# Side-chain choices in a minibinder for Ycf3

The target is photosystem I assembly protein Ycf3 from Cyanophyceae.

Target sequence: MPRSQRNDNFIDKSFTVMADLILKVLPTNRRAKEAFAYYRDGMSAQADGEYAEALENYEEALKLEDDPNDKAFILYNMALVFASNGEHAKALDLYSQALELNSKMPQALNNMAVIHHHLGSIAEEQGDADEADRRYDQAADFWGKAIRLAPNNYIEALNWLKTSGRGSADVYF

Starting binder: SRLYTKSEVEQAYKKFLEKQEKKIKELMKELLEVYENIDDMSNEELPKKLEKIKKEIMEVKSLLQ

Predicted complex (target, then binder):
Amino acid sequence: MPRSQRNDNFIDKSFTVMADLILKVLPTNRRAKEAFAYYRDGMSAQADGEYAEALENYEEALKLEDDPNDKAFILYNMALVFASNGEHAKALDLYSQALELNSKMPQALNNMAVIHHHLGSIAEEQGDADEADRRYDQAADFWGKAIRLAPNNYIEALNWLKTSGRGSADVYF
Amino acid sequence: SRLYTKSEVEQAYKKFLEKQEKKIKELMKELLEVYENIDDMSNEELPKKLEKIKKEIMEVKSLLQ
Repeated sequence: MPRSQRNDNFIDKSFTVMADLILKVLPTNRRAKEAFAYYRDGMSAQADGEYAEALENYEEALKLEDDPNDKAFILYNMALVFASNGEHAKALDLYSQALELNSKMPQALNNMAVIHHHLGSIAEEQGDADEADRRYDQAADFWGKAIRLAPNNYIEALNWLKTSGRGSADVYF
Repeated sequence: SRLYTKSEVEQAYKKFLEKQEKKIKELMKELLEVYENIDDMSNEELPKKLEKIKKEIMEVKSLLQ
């Protein structure tokens, strides 16, 4: 399904303008500027659906970036590209790497949970109950962590935790 | 605790999107103010503010993907 034209235009245009302004005024060293420029170009390619180009730019940004928090956002975007392309194992690996560098990314935890839930639903349809249970337990674990970080952002996941019986008591409030 | 209705889930997501869009507008305004007043800012103040704005932009982008 194509993305909403209003959302694509406003959000993508806003980030393009902001990234360009940052690069004009950022007083940091040349290496850090180049890293952010690759990150900007990766975001632009990703928004255009040019996933190979996006990954090439993100890989260059990652090579140049020294800040662990900034690295985590680059890895997060790379994981999104692989997830969008159906490469779930690679996406999960990159989300995990992002979380190792920044443990407070509820969006990364949520996306890992979504992948595990999806894979669990596929296993269930195939009659593999053990694999389905394993995947759903992983989804529940990651959603529990995301809810603890941002309790008001994942209420659909909270509903699933309640109906599936997989949530702990500390995430229901 | 009860389950949230589909309507409540949809309204929470709409409210989340509105919050992020408002944050984007605030960040753009802050960044334009830096750009317009760059000559008046101290060498110590400018990098701190720009790094903060940059990190917030990267975070909002990640929340919207």

All structures and binding outcomes here are computed predictions, and none has been measured.

## The N-terminal loop and the face of helix 2

The first mutant combines R2K and L64S. Binder R2 makes a backbone hydrogen bond to target K162, while L64, late in helix 2, rests on target I11 and F15. My guess from the prediction is that the pair greatly weakens binding. No reliable pose emerges. Serine may leave a hydrophobic patch uncovered, though the two effects cannot be separated. The starting design remains the incumbent, the best so far and the base for the next mutant.

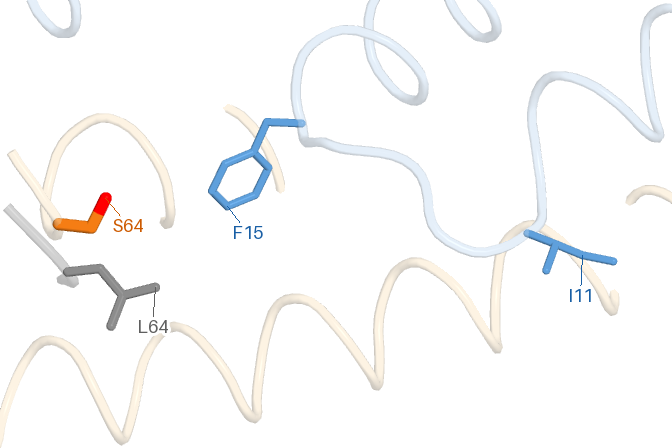
L64S beside target I11 and F15, with the old side chain gray, the new one orange and target residues blue. Dashes in these pictures mark polar contacts in a single prediction; the discussion ignores those that don't recur across predictions.

S1V and Y4Q both alter the binder's N-terminal loop. S1 only grazes the target, but Y4 lies against target I155 and N159, with a backbone hydrogen bond to the latter. The pair weakens predicted binding and is dropped. The pose is uncertain, and I suspect glutamine cannot replace the ring's broad packing surface.

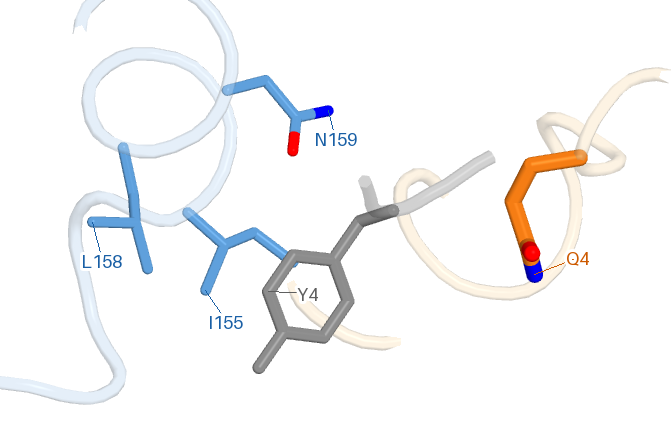
Y4Q overlaid on the earlier pose, with target I155, L158 and N159.

Next comes L50I with M58S. Binder L50 contacts target V25 and L26, and M58 contacts target Y39, D70 and F73. Predicted call: much reduced binding, so neither is kept. The complex has no dependable model. Serine gives up methionine's reach, and β-branched isoleucine suits a helix less well than leucine, so either could contribute.

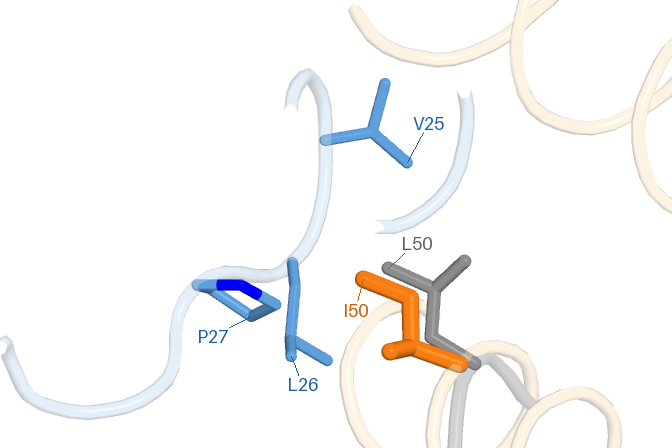
L50I overlaid on the earlier pose, with target V25, L26 and P27.

L50K changes only that leucine facing target V25 and L26. For this mutant, predicted binding strength shrinks sharply, and leucine stays. The binder cannot be placed with confidence, plausibly because a charged group pays to shed water against a nonpolar patch.

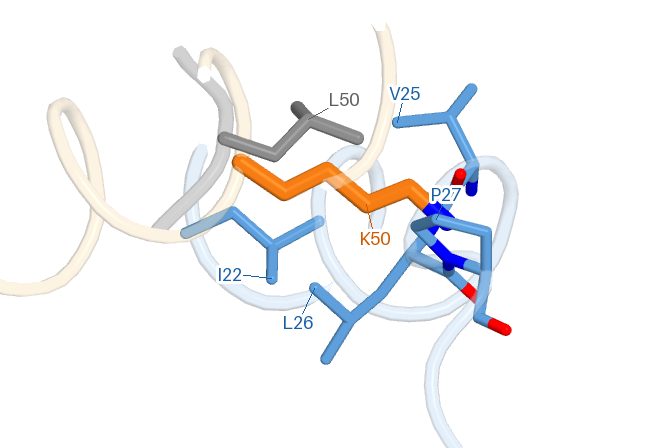
L50K overlaid on the earlier pose, with target I22, V25, L26 and P27.

E59W replaces a helix 2 glutamate that lies against target F73. Modeling suggests that the binder loses much of its affinity, leaving the incumbent in place. There is no trustworthy pose to inspect. Pairing two aromatic rings sounds attractive, but the indole may be too bulky here.

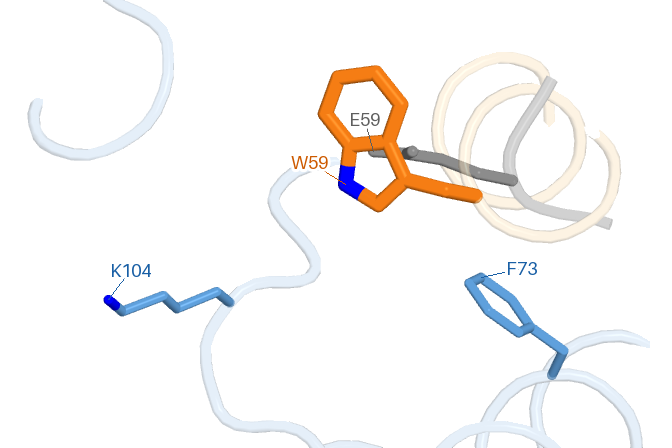
E59W overlaid on the earlier pose, with target F73 and K104.

L3F and V9L enlarge two nonpolar residues. Loop residue L3 touches target N159, K162 and T163, and V9 in helix 1 touches target I155 and E156. My reading of the prediction is that binding weakens, so both are discarded. The binding mode is unresolved; perhaps the original side chains already fill the available space.

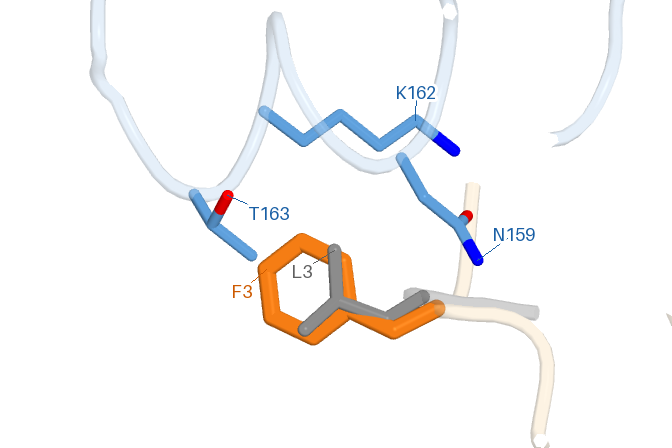
L3F with target N159, K162 and T163.

## The target's P27 loop and contacts along both binder helices

P47K replaces a proline early in helix 2 that sits against target P27. It greatly improves predicted binding and becomes the incumbent. K47 keeps that contact, and binder N43 and L46 now share it. Binder E51 meets target L26 and no longer sits near the like charge of target D70. Proline lacks the amide hydrogen used in helical hydrogen bonding, so removing it probably lets this stretch settle better.

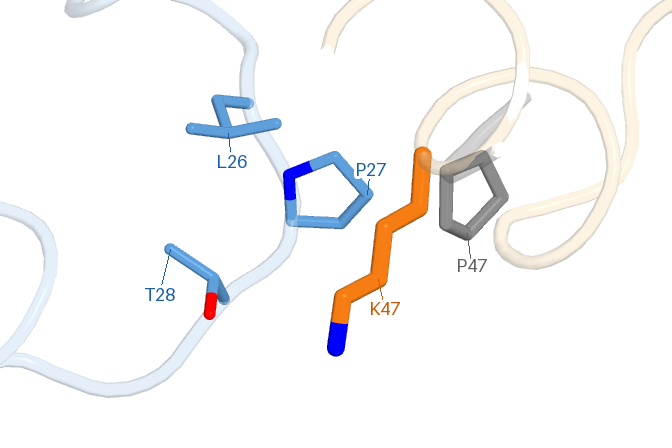
P47K with target L26, P27 and T28.

Now take E21Q in helix 1, where the glutamate only brushes target N7 and I11. Predicted call: much weaker binding, and E21 stays. Q21 reaches target F10, but the pose shifts and binder I24 and V60 both leave target F15. The rearrangement may cost more than the new contact earns, though why it happens is unclear.

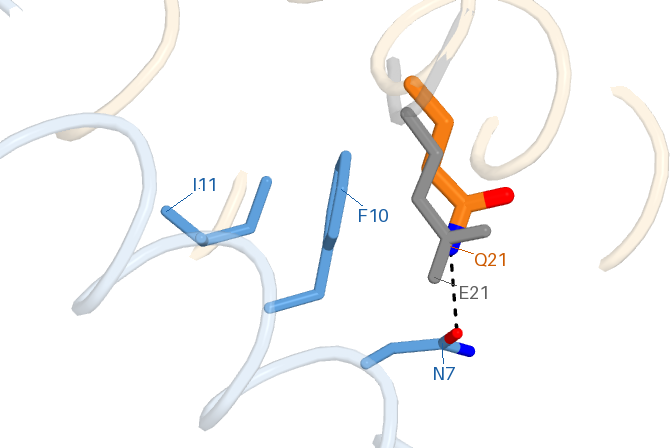
E21Q with target N7, F10 and I11.

K47E reverses the charge beside target P27, while L63G removes a side chain resting on target Q107. For this mutant, predicted binding strength persists at about the same level, and the incumbent is retained. E47 still meets target P27, suggesting that positive charge is not essential there. G63 hardly reaches target Q107, and binder S62 loses its hold on it. New contacts may compensate, including a hydrogen bond from binder K61 to target N77.

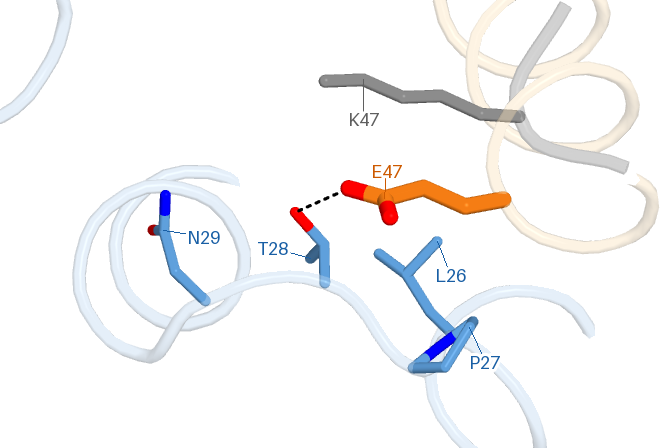
K47E with target L26, P27, T28 and N29.

K54M replaces a helix 2 lysine that lies on target F36 and forms a salt bridge with target D70. Modeling suggests that the binder loses affinity, so lysine is kept. M54 contacts target I22 and F36, but the salt bridge is gone. Lysine seems to do two jobs, packing with its methylene groups and pairing charges with its tip.

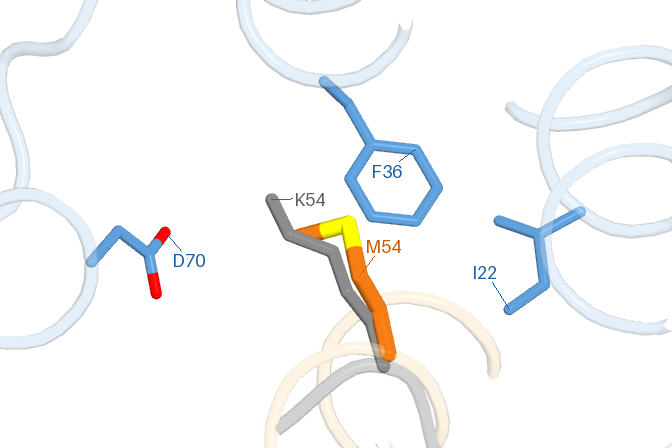
K54M with target I22, F36 and D70.

L63A shortens the leucine next to target Q107. Going by the model, I expect far weaker binding, and the substitution is set aside. No convincing pose results. Since glycine is tolerated here alongside K47E, lost bulk is an incomplete explanation, and the contacts do not resolve the difference.

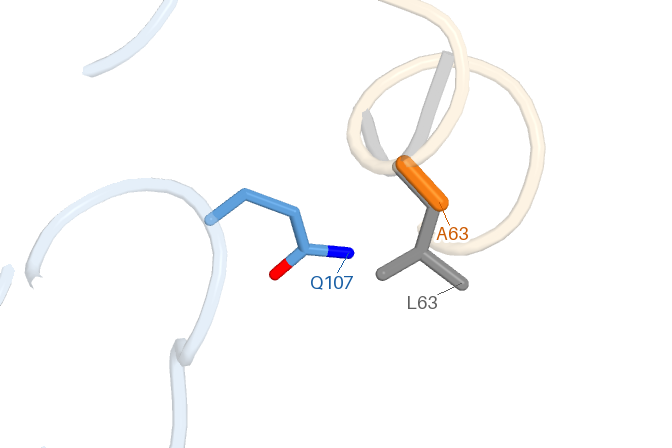
L63A with target Q107.

## The target's I11–V25 helix and neighboring surfaces

R2S, I38K and K61Y come together. In the incumbent, R2 skims target K162, I38 touches target V25, and K61 lies on target F15 and M43 while forming a salt bridge with target D12. The trio improves predicted binding and is carried forward. S2 makes a backbone hydrogen bond to target K162, K38 still meets target V25, and Y61 covers target I11, F15 and M43. A ring on that hydrophobic patch may outweigh the lost salt bridge, but no single substitution can claim the gain.

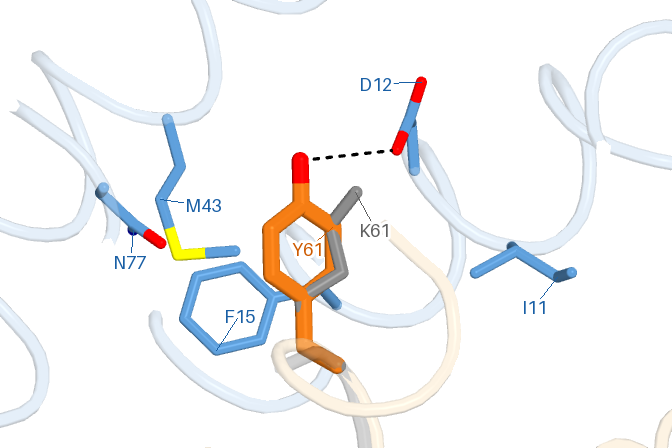
K61Y with target I11, D12, F15, M43 and N77.

Consider L50E, again at the leucine against target V25 and L26. Predicted call: severely reduced binding, with no change of incumbent. The pose is unreliable. As with lysine, the likely problem is a charge on a greasy surface.

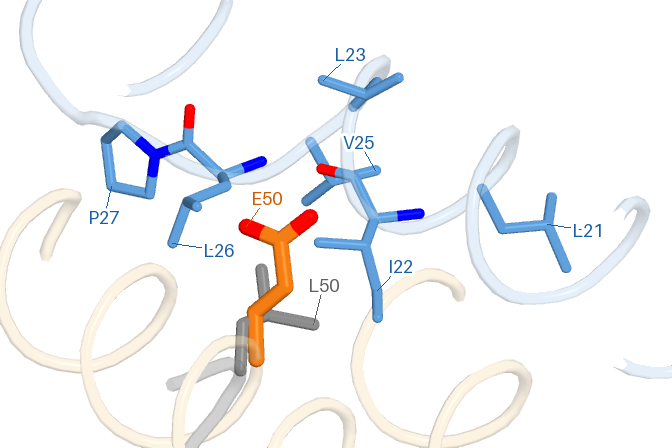
L50E overlaid on the earlier pose, with target residues including I22, V25, L26 and P27.

M28I changes a helix 1 methionine lying on target V17 and M18. Computed binding strength holds roughly steady, and the incumbent keeps methionine. I28 retains only the contact with target M18, which suggests that a shorter hydrophobic residue is enough.

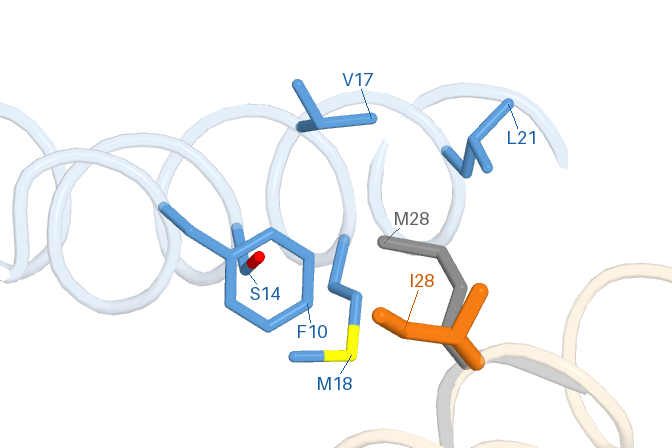
M28I with target F10, S14, V17, M18 and L21.

K55D is paired with M58S. Binder K55 makes only glancing contact with target N69, whereas M58 spans target Y39, D70 and F73. Modeling suggests a large loss of affinity, and both are rejected. S58 hydrogen bonds to target Y39 and still touches F73, while D55 lands near the negative target D70. Repulsion and thinner packing could both matter. Both mutants containing M58S fare badly, but neither isolates it.

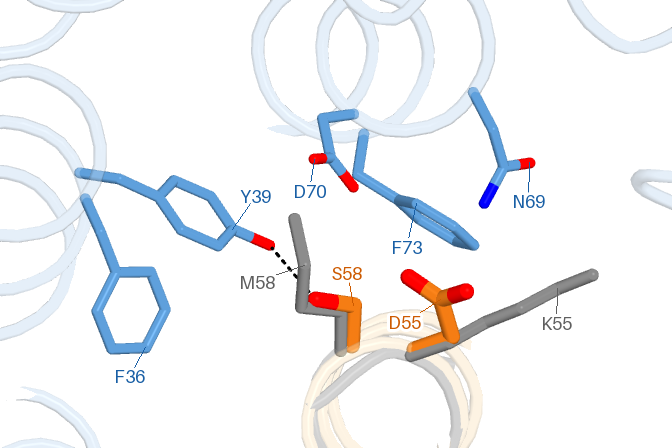
M58S and K55D with target F36, Y39, N69, D70 and F73.

A12L enlarges a helix 1 alanine on target I155, and L50R replaces the leucine on target V25 and L26. My guess from the model is that binding weakens, so the incumbent stands. L12 keeps its contact, while R50 trades target V25 for I22, and binder N43 and L46 lose contacts nearby. The drop is milder than with lysine or glutamate. Arginine's long side chain may salvage some packing, although A12L clouds the comparison.

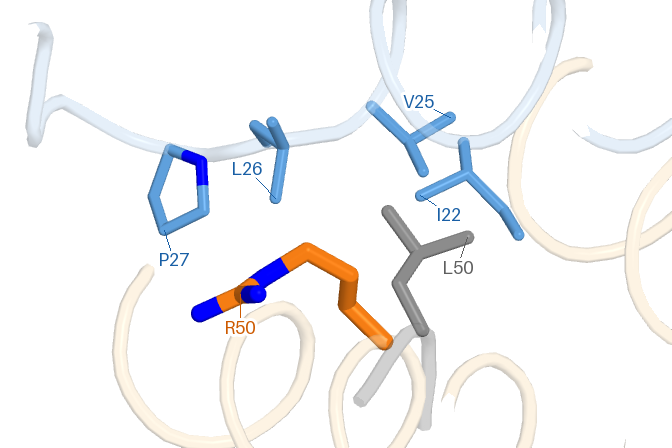
L50R with target I22, V25, L26 and P27.

Y13F and Y35V alter two helix 1 tyrosines. Y13 touches target M1, and Y35 touches target L21 and V25. The pair improves predicted binding and becomes the incumbent. F13 stays on target M1, and V35 keeps only target V25. With nothing new gained, the contacts do not explain the improvement.

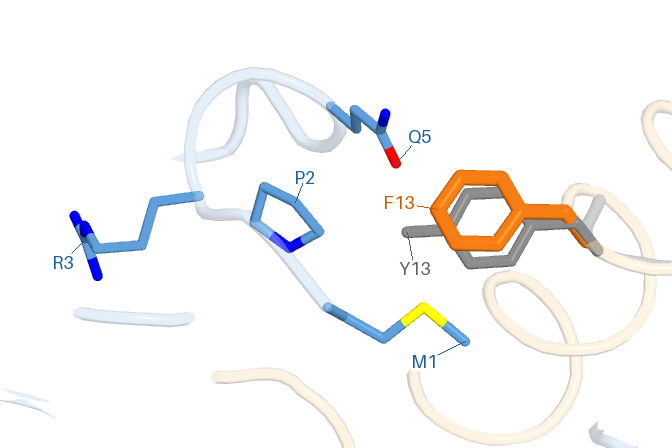
Y13F with target M1, P2, R3 and Q5.

## The whole interface

The best design carries R2S, Y13F, Y35V, I38K, P47K and K61Y, and is predicted to bind far better than the start.

Final binder: SSLYTKSEVEQAFKKFLEKQEKKIKELMKELLEVVENKDDMSNEELKKKLEKIKKEIMEVYSLLQ

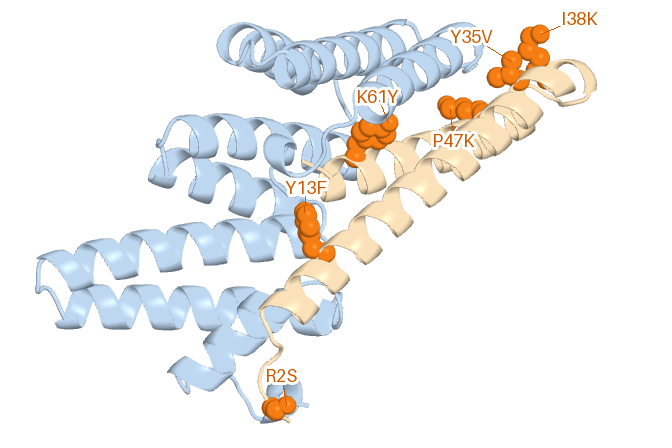
The final complex, with the target pale blue, the binder pale orange and side chains that differ from the start as orange spheres.

The predictions favor a binder anchored through helix 2. They prefer leucine at 50 against target V25 and L26, and lysine at 54 between target F36 and D70. Replacing proline at 47 with lysine gives the clearest gain, probably through the backbone rather than the charge. Less directly, the combined substitutions support methionine at 58 by target Y39 and F73, tyrosine at 61 over target I11, F15 and M43, and leucine at 64. They also support keeping binder L3, Y4 and V9 along target I155 to T163. Smaller hydrophobic residues appear acceptable at binder positions 28 and 35.

On the binder, the predictions disfavor charge at 50, tryptophan at 59, alanine at 63, glutamine at 21 and, more tentatively, an acid at 55 beside target D70.